# Reading a Nanobody Interface, One Mutant at a Time

Our target is the catalytic subunit of molybdopterin synthase, from Bacteroidota, and our binder is a nanobody.

Target sequence: MVDIKITEHILDLTDCFALASDHAYGGIASFVGTVRNHTKGKPVTRLEYECYQSMAVKEIQKIADKAISLFSVKNIVVHHRTGVLFPGDAAVIIVVSDGHRNAVFDACSFMIENIKKTVPIWKKEIFEDGEEWVSAHP

Starting nanobody, the first working design: QVQLVESGGGLVQVGGSLRLSCVVSGSILSNYVWGWYRQAPGKRREMVADISTGGNADYAGSVKGRFTISRDNAKKTSYLQMNNVKPEDTGVYYCRLVNPREYWGQGTQVTVSS

Here is the predicted structure of the unmutated complex.
Amino acid sequence: MVDIKITEHILDLTDCFALASDHAYGGIASFVGTVRNHTKGKPVTRLEYECYQSMAVKEIQKIADKAISLFSVKNIVVHHRTGVLFPGDAAVIIVVSDGHRNAVFDACSFMIENIKKTVPIWKKEIFEDGEEWVSAHP
Amino acid sequence: QVQLVESGGGLVQVGGSLRLSCVVSGSILSNYVWGWYRQAPGKRREMVADISTGGNADYAGSVKGRFTISRDNAKKTSYLQMNNVKPEDTGVYYCRLVNPREYWGQGTQVTVSS
Repeated sequence: MVDIKITEHILDLTDCFALASDHAYGGIASFVGTVRNHTKGKPVTRLEYECYQSMAVKEIQKIADKAISLFSVKNIVVHHRTGVLFPGDAAVIIVVSDGHRNAVFDACSFMIENIKKTVPIWKKEIFEDGEEWVSAHP
Repeated sequence: QVQLVESGGGLVQVGGSLRLSCVVSGSILSNYVWGWYRQAPGKRREMVADISTGGNADYAGSVKGRFTISRDNAKKTSYLQMNNVKPEDTGVYYCRLVNPREYWGQGTQVTVSS
């Protein structure tokens, strides 16, 4: 099962966990990416996320399908927020379930690393003295 | 400054093939979406195809199975392979890049003749 949501609404880890747990009989791992309050020593006042939504969903699905094949996990939930976020807000929640031992951790790590590489989601960091577009790619 | 330059347009006979290219120059983020759009005289500009950095492509129903979008990330280039062209494929073809700012090329004319 793969559940993907790209939304301007506040992300809900409890909902993401419930979606991943409906059929889970194994381990569960999650990653929550939050907005940091600093970048390169400068305070960040907010982030603005832009998304090419149709392609973003297809890219996340492709990554999730690959993770299921590679790690033999069954459930992947990916919820990503767009729009205006403030320090401490969750920008992305990933939950992976129904895999053995390290499989859920490895799949979760695979998901976040590959989302950053190819998914067309961009962030603009807003500082007190300016702003800068940054790729989701590290 | 970011610039897009299309090439490869021209005259092509019905049922023929044509390959369009678009090259981006300037400073852009590494993750971006290519698109190809077209516009016939007096009509709205319409999507033809787009392709993500990861290679996922979407097509307008009118060109699916006949046109193929591709990209070469190392060359910062997108291609539109137009096969089995029809008279309704005539128009100005524009490449588009989203990153997340939207950039457009100047357009290249494609004319399908019988």

Every structure and every effect on binding described here is computed by a prediction model; none has been measured at the bench. Residues are counted sequentially along each chain, not by an antibody numbering scheme.

## 1. S30H + V33R + T53F

Ser30 and Val33 sit in the binder's first loop, Thr53 in its second. Val33 rests against the target's Tyr52 and Pro120. Ser30 only grazes target Ser135 and His137, and Thr53 only grazes Lys117 and Thr118. What happens when all three grow?

The mutant is inferior by the score, and by a wide margin. The model cannot place it reliably, so there are no new contacts to read. Arginine's size and charge probably suit Val33's greasy spot poorly, but the three edits are not separated. The working design stays as it was.

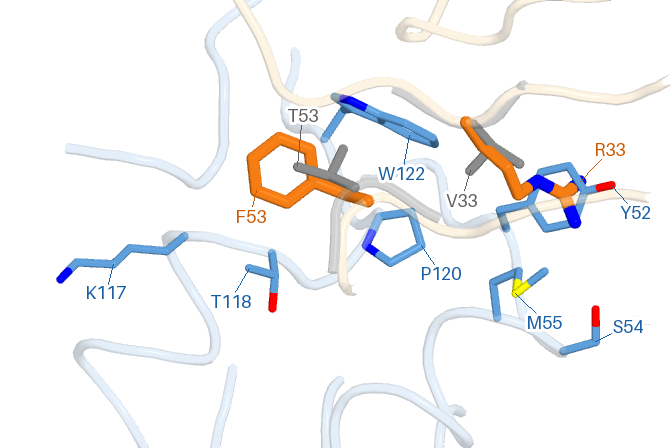
V33R and T53F, with the mutant laid onto the earlier design's pose: old side chains gray, new ones orange, and target residues, including Tyr52, Thr118 and Pro120, blue. Each close-up shows one of several predicted models, with close polar atoms joined by dashes; some don't hold up in repeat predictions, and the text doesn't count them.

## 2. V33T + S52T + G54A

Val33 returns, now joined by two second-loop residues. Ser52 touches the target's Met55 and Glu59 and hydrogen-bonds to Glu59. Gly54 reaches Glu59 and Lys62 through backbone hydrogen bonds.

This mutant is inferior by the score, though less drastically. Thr52 keeps its predecessor's contacts. Thr33 holds Pro120 but loses Tyr52, while Ala54 touches Thr118 and loses both backbone bonds. Asp50 also drops its hydrogen bond to Tyr52. Those lost polar links plausibly matter, but no single edit can be blamed. Nothing is carried forward.

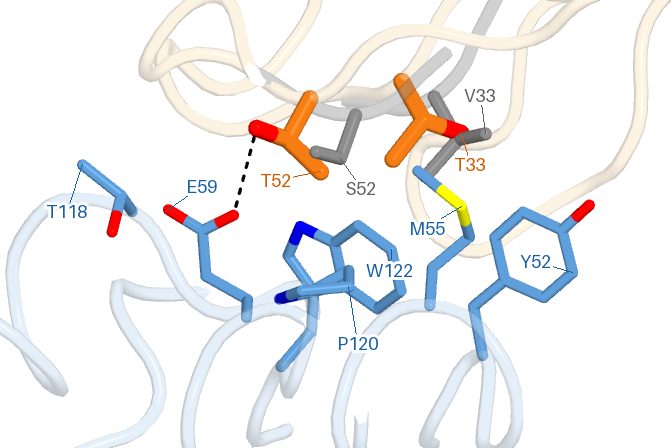
V33T and S52T, drawn with target residues including Tyr52, Met55, Glu59 and Pro120.

## 3. D50R + I51T + R101E

Asp50, in the second loop, hydrogen-bonds to the target's Tyr52 and touches Met55. Its neighbor Ile51 lies lightly on Met55. In the third loop, Arg101 brushes Trp133. Two of these edits reverse a charge.

By the score, the mutant is far inferior to the working design, which therefore stands. Again the predicted pose is too uncertain to interpret. Replacing Asp50 with a longer side chain of opposite charge may well disturb the Tyr52 contact, but that remains a guess among three edits.

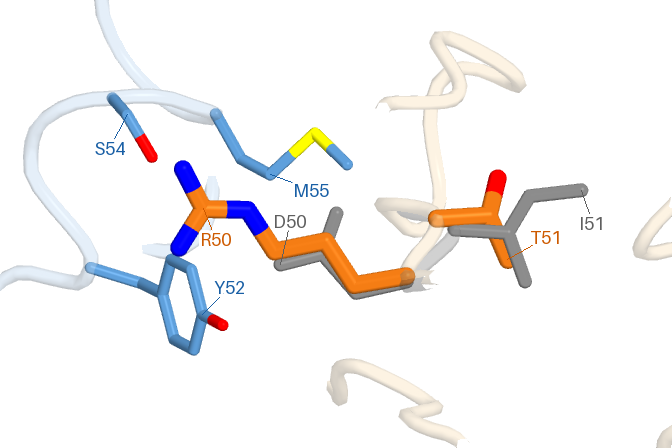
D50R and I51T, with the mutant laid onto the earlier design's pose, beside target Tyr52, Ser54 and Met55.

## 4. P100Y

Here is a single edit, so whatever follows belongs to it. Pro100, in the third loop, lies against two target tryptophans, Trp122 and Trp133. Tyrosine would bring an aromatic ring to an aromatic surface.

The score rates the mutant inferior, and proline stays. Tyr100 still touches both tryptophans, while Leu29 loses Ser135 on the far side of the interface. The contacts don't really explain the drop; perhaps the larger ring is harder to accommodate than compact proline.

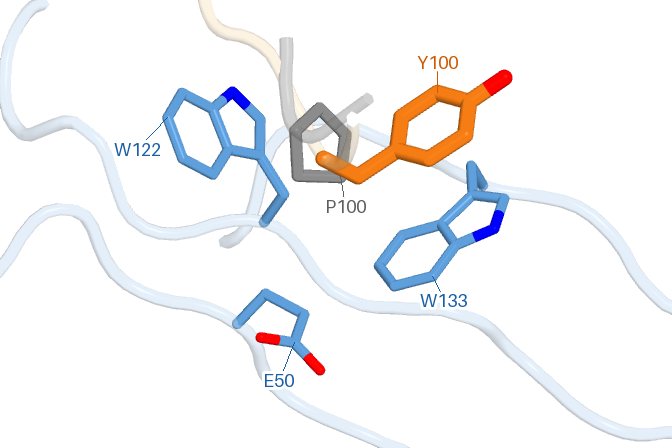
P100Y, with target Glu50, Trp122 and Trp133.

## 5. S30L + V98I + N99G

Ser30 grazes the target's Ser135 and His137. Val98, in the third loop, lies against Tyr52 and Trp122, and its neighbor Asn99 lightly touches Trp122. One side chain turns greasy, one gains a little bulk, and one disappears.

This mutant is superior by the score, so all three edits enter the working design. Leu30 now grazes Lys117, Ile98 keeps Tyr52 but not Trp122, and Gly99 still brushes Trp122. Asn31 swaps a backbone hydrogen bond to Trp122 for one from its side chain. Some second-loop contacts disappear, so the contact changes are mixed and don't show which edit helps.

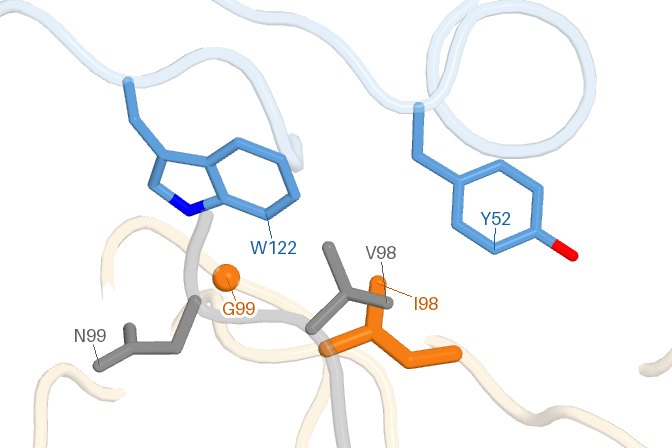
V98I and N99G, with target Tyr52 and Trp122.

## 6. I51N + T53E

Both edits fall in the second loop. Ile51 makes light contact with the target's Met55, and Thr53 now rests against Thr118. Each edit makes its position more polar, and one adds a negative charge.

The result is inferior by the score, and neither edit is kept. Asn51 still grazes Met55, but Glu53 has only a faint touch on Thr118. Ser52 picks up contact with Glu59, evidently not enough to compensate. A charged side chain is probably a poor replacement for small, neutral threonine here, although I51N may share the cost.

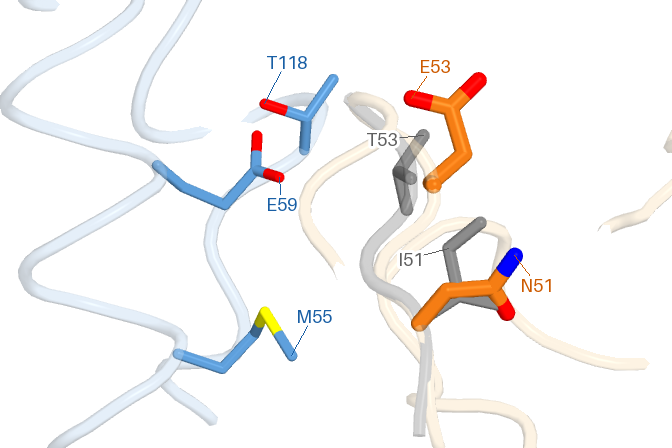
T53E and I51N, with target Met55, Glu59 and Thr118.

## 7. N31Y + G55E + G99Y

Asn31, in the first loop, is well connected: it touches the target's Thr118 and Val119, and its side chain hydrogen-bonds to Val119's backbone and to Trp122. Gly55 lightly meets Glu59 and Lys62, and Gly99 brushes Trp122. All three side chains grow.

By the score, the mutant falls far below the working design, which is unchanged. No dependable pose emerges. Two bulky rings and a longer acid probably crowd positions that had been small, but the trial can't say which edit does the damage.

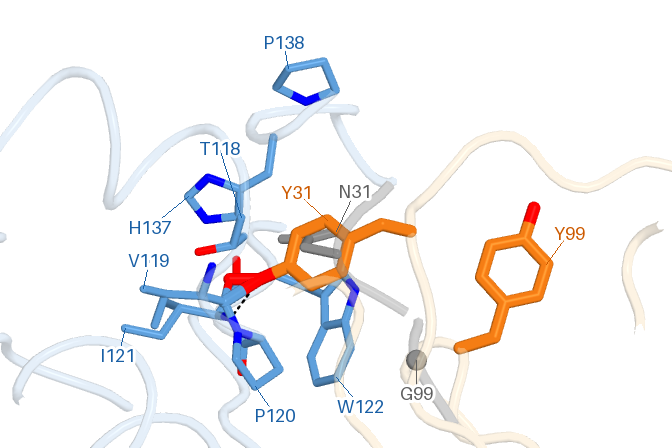
N31Y and G99Y, with target residues including Thr118, Val119, Trp122 and His137.

## 8. V33A + D50N + S52R

Val33 now touches the target's Met55 as well as Tyr52 and Pro120. Asp50 hydrogen-bonds to Tyr52. Ser52 touches Met55 and hydrogen-bonds to Glu59. Would arginine, with its positive charge, do better beside that glutamate?

The mutant is inferior by a large margin on the score, and its edits are dropped. The model gives no trustworthy placement, so that charge pairing can't be checked. Arginine's bulk in serine's place is one plausible problem; the smaller Ala33 and uncharged Asn50 are others.

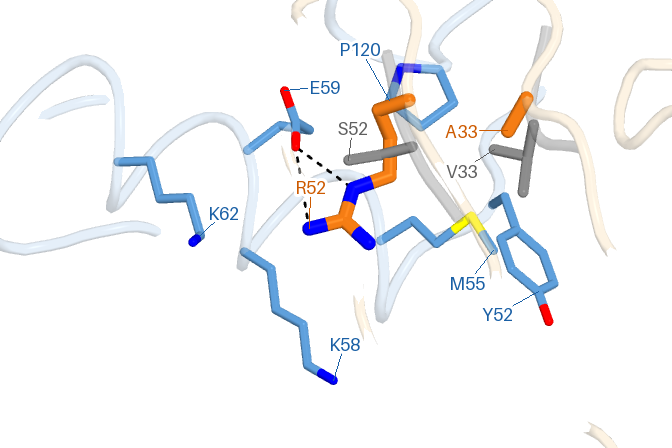
S52R and V33A, with target residues including Tyr52, Met55, Glu59 and Pro120.

## 9. P100W

Back to Pro100, alone again, and still against the target's Trp122 and Trp133. Tryptophan offers an even larger aromatic surface.

The mutant proves inferior by the score, so Pro100 remains. Yet Trp100 reaches more residues: Glu48, Glu50, Trp122, Lys124 and Val134. It gives up Trp133. More contact does not mean better predicted binding, and the contacts alone don't say why. As with tyrosine, size is a reasonable suspect.

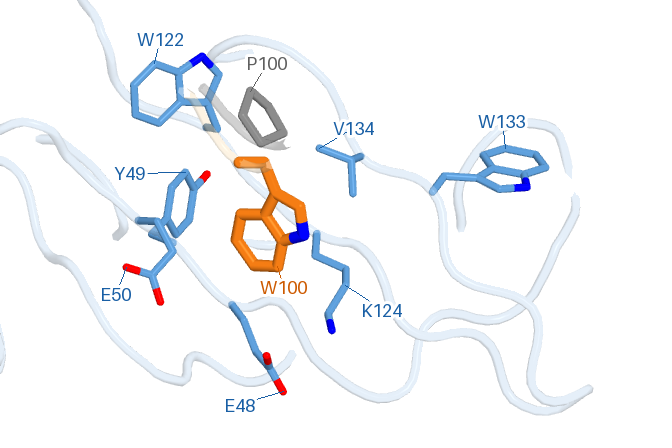
P100W, with target residues including Glu48, Glu50, Trp122, Lys124 and Trp133.

## 10. D50T + N56L + A57P

Three second-loop positions change. Asp50 hydrogen-bonds to the target's Tyr52. Asn56 touches Lys58 and hydrogen-bonds to Glu59, while Ala57 only skims Lys58.

The score puts this mutant far behind: strongly inferior, with nothing retained. This time the contacts are readable. Thr50 merely grazes Tyr52 and Met55, Leu56 spreads over Met55, Lys58 and Glu59, and Pro57 has no steady target contact. Greasy contact seems not to repay the hydrogen bonds lost at positions 50 and 56, though A57P may contribute too.

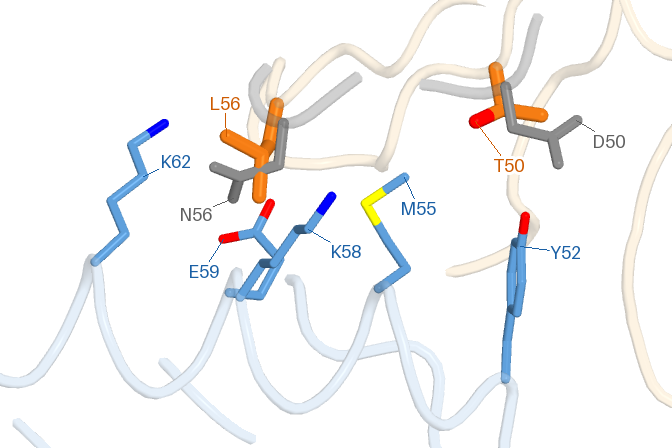
N56L and D50T, with target Tyr52, Met55, Lys58, Glu59 and Lys62.

## 11. N31I + N56E

Asn31 touches the target's Thr118 and Val119 and hydrogen-bonds to Val119's backbone and to Trp122. Asn56 touches Lys58 and hydrogen-bonds to Glu59. One edit removes polarity; the other adds a negative charge.

By the score, the mutant is neither superior nor inferior: it is about level, and the working design is kept. Ile31 trades its side-chain hydrogen bonds for contact with Lys117, Thr118, Pro120 and Ala136, plus a backbone hydrogen bond to Trp122. Glu56 forms a salt bridge with Lys62, as its opposite charge allows. Gains and losses appear to balance.

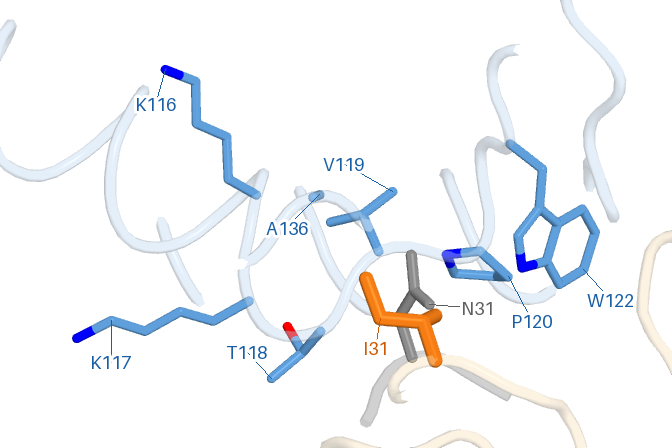
N31I, with target residues including Lys117, Thr118, Val119 and Trp122.

## 12. G54N

One edit, in the second loop. Gly54 has no side chain to offer, but its backbone hydrogen-bonds to the target's Glu59 and Lys62. Asparagine adds a small polar group.

The mutant is superior by the score, and Asn54 joins the working design. Both backbone bonds survive, and the new side chain hydrogen-bonds to Glu59 and Thr118. Thr53 also gains a hydrogen bond to Thr118's backbone. Since the edit stands alone, the predicted gain is its own, probably because a polar side chain now meets polar partners.

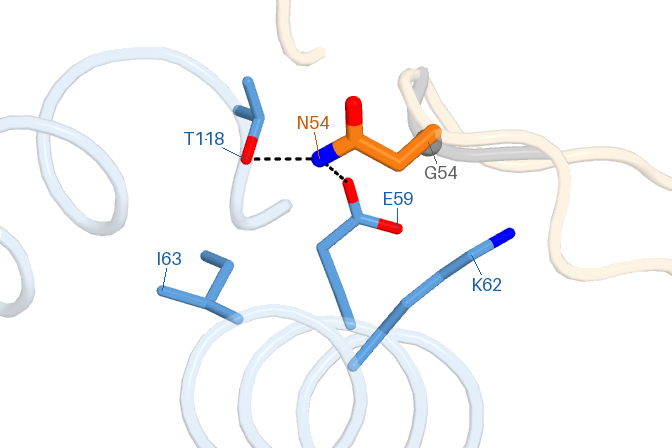
G54N, with target Glu59, Lys62, Ile63 and Thr118.

## 13. L29P + T53A

Leu29, in the first loop, touches the target's Ser135. Thr53 rests on Thr118 and hydrogen-bonds to its backbone. Alanine cannot make that side-chain bond.

Still, this mutant is superior by the score, and both edits are carried forward. Pro29 touches Ala136 as well as Ser135, and Ala53 stays against Thr118. Elsewhere, Leu30 reaches Thr118 and Arg101 hydrogen-bonds to His137, while Asn31's side chain releases Trp122. The broader contact along the first loop may outweigh the lost bonds, but the two edits' shares are unknown.

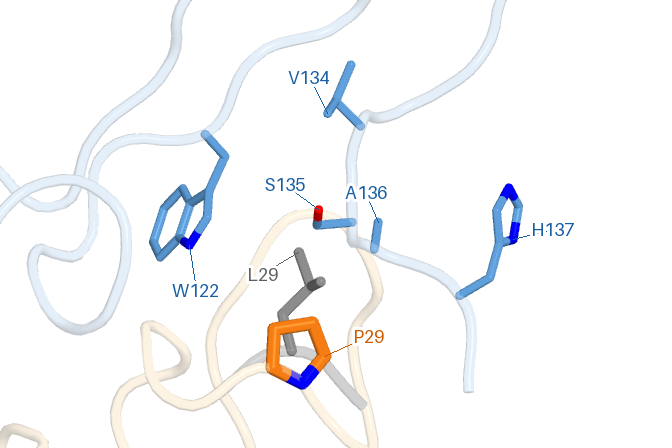
L29P, with target residues including Trp122, Ser135, Ala136 and His137.

## 14. N54G + I98V

Asn54 hydrogen-bonds to the target's Glu59 and Thr118 through its side chain, and to Glu59 and Lys62 through its backbone. Ile98 lies against Tyr52. These edits restore the starting residues at both positions.

The mutant is inferior by the score, and Asn54 and Ile98 stay. Gly54 keeps only the backbone bonds, and Val98 just grazes Trp122, without Tyr52. Several first-loop contacts fade too. Losing the asparagine's polar contacts fits the earlier single edit at 54; how much the valine adds is unclear.

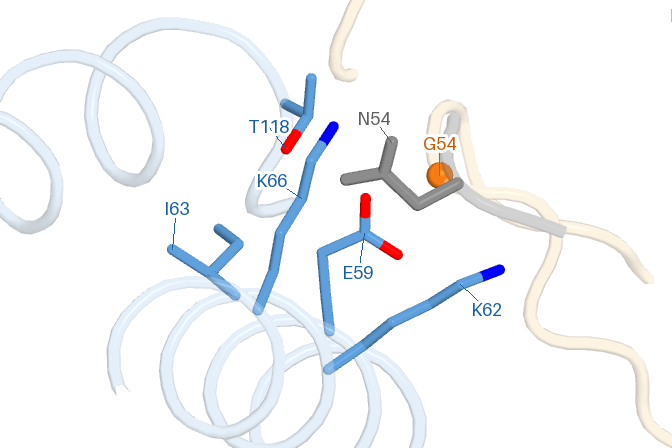
N54G, with target residues including Glu59, Lys62 and Thr118.

## 15. S52Y + N56Y + R101T

Ser52 touches the target's Met55 and hydrogen-bonds to Glu59. Asn56 hydrogen-bonds to Glu59 and to Lys58's backbone. Arg101 touches His137 and hydrogen-bonds to it. Two positions gain rings, and the third loses its length and charge.

By the score, it is inferior, and heavily so; the working design holds. The predicted pose is unreliable, leaving no contacts to compare. Large rings probably fit badly where small polar side chains meet Glu59, though losing Arg101 could matter as well.

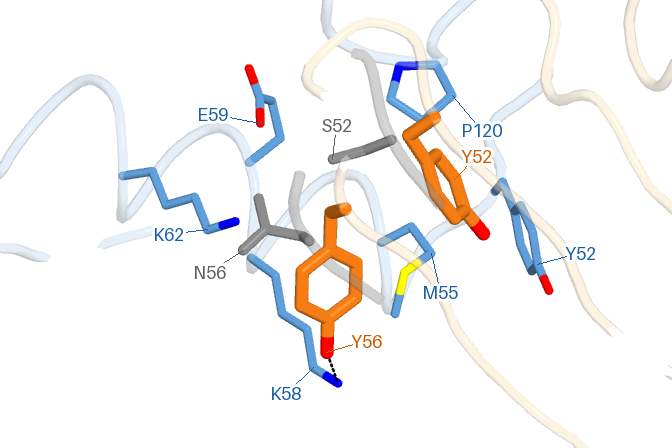
N56Y and S52Y, with target residues including Met55, Lys58, Glu59 and Lys62.

## 16. Y32F + V33A + G99P

Tyr32 grazes the target's Trp122 and Ala136. Val33 lies against Tyr52, Met55 and Pro120, and Gly99 lightly touches Trp122. The edits remove a hydroxyl, trim a side chain and stiffen a glycine.

The mutant is far inferior by the score, and none of its edits is adopted. The binder shifts on the target. Phe32 and Pro99 both press on Trp122, and Pro99 also reaches Glu50, Cys51 and Pro120. Ala33 loses Pro120, while first-loop contacts with Lys117, Ala136 and Pro138 disappear. The new contacts evidently don't make up for the old arrangement, but the edits can't be told apart.

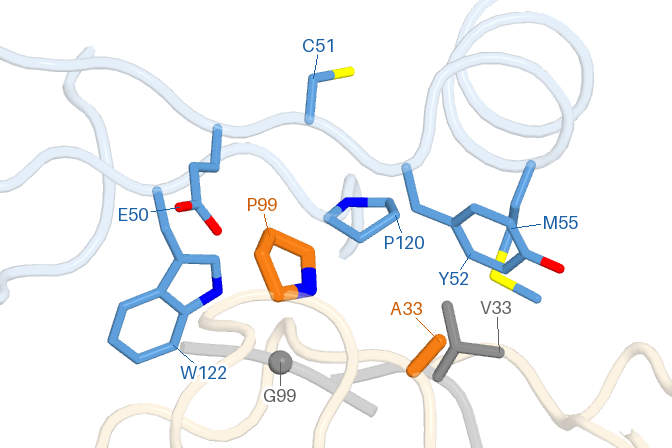
V33A and G99P, with target residues including Glu50, Tyr52, Pro120 and Trp122.

## The final design

The best design overall is the one from trial 13, carrying L29P, S30L, T53A, G54N, V98I and N99G. It is far superior to the start by the score, and its predicted interface is confident.

Final sequence: QVQLVESGGGLVQVGGSLRLSCVVSGSIPLNYVWGWYRQAPGKRREMVADISANGNADYAGSVKGRFTISRDNAKKTSYLQMNNVKPEDTGVYYCRLIGPREYWGQGTQVTVSS

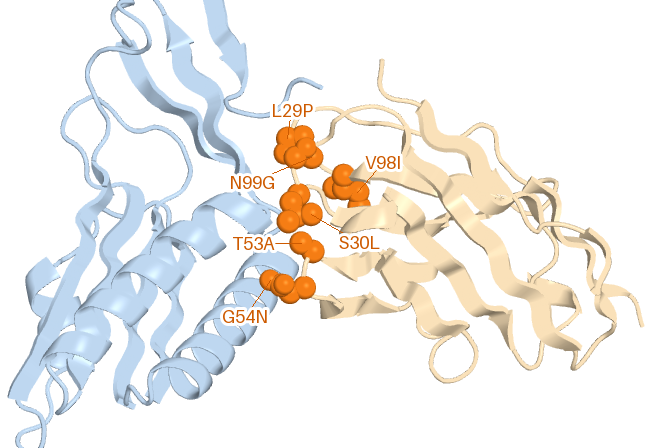
The whole final complex, target pale blue and binder pale orange, with the side chains that differ from the start as orange spheres.

## What this target wants from a binder

The predictions favor a polar second loop facing the target helix that carries Lys58, Glu59 and Lys62. Position 54 gives the clearest lesson: asparagine beats glycine when tested alone. Small, polar Ser52 and Asn56 also look worth keeping, since bulky replacements appear only in failing combinations. Glu56 is tolerated alongside N31I. Asp50 seems best left to its hydrogen bond with Tyr52, and Asp58, never edited, forms a salt bridge with Lys58. At 53, small alanine does well, while phenylalanine and glutamate appear in losing mutants.

Around Tyr52, Pro120 and Trp122, the favored side chains are compact and greasy: Val33, Ile98 and Pro100. Only position 100 is tested alone, where both larger aromatics lose. Gly99 is best kept small, as far as combined edits can show. In the first loop, Pro29 and Leu30 belong to winning combinations, and Asn31 can apparently give way to isoleucine, but tyrosine there falls in a failing trio. Arg101 is worth preserving for His137.

What to avoid, then, is bulk in tight places and greasy side chains where hydrogen bonds do the work. And don't simply count contacts: P100W touches more of the target and is still predicted to bind less well.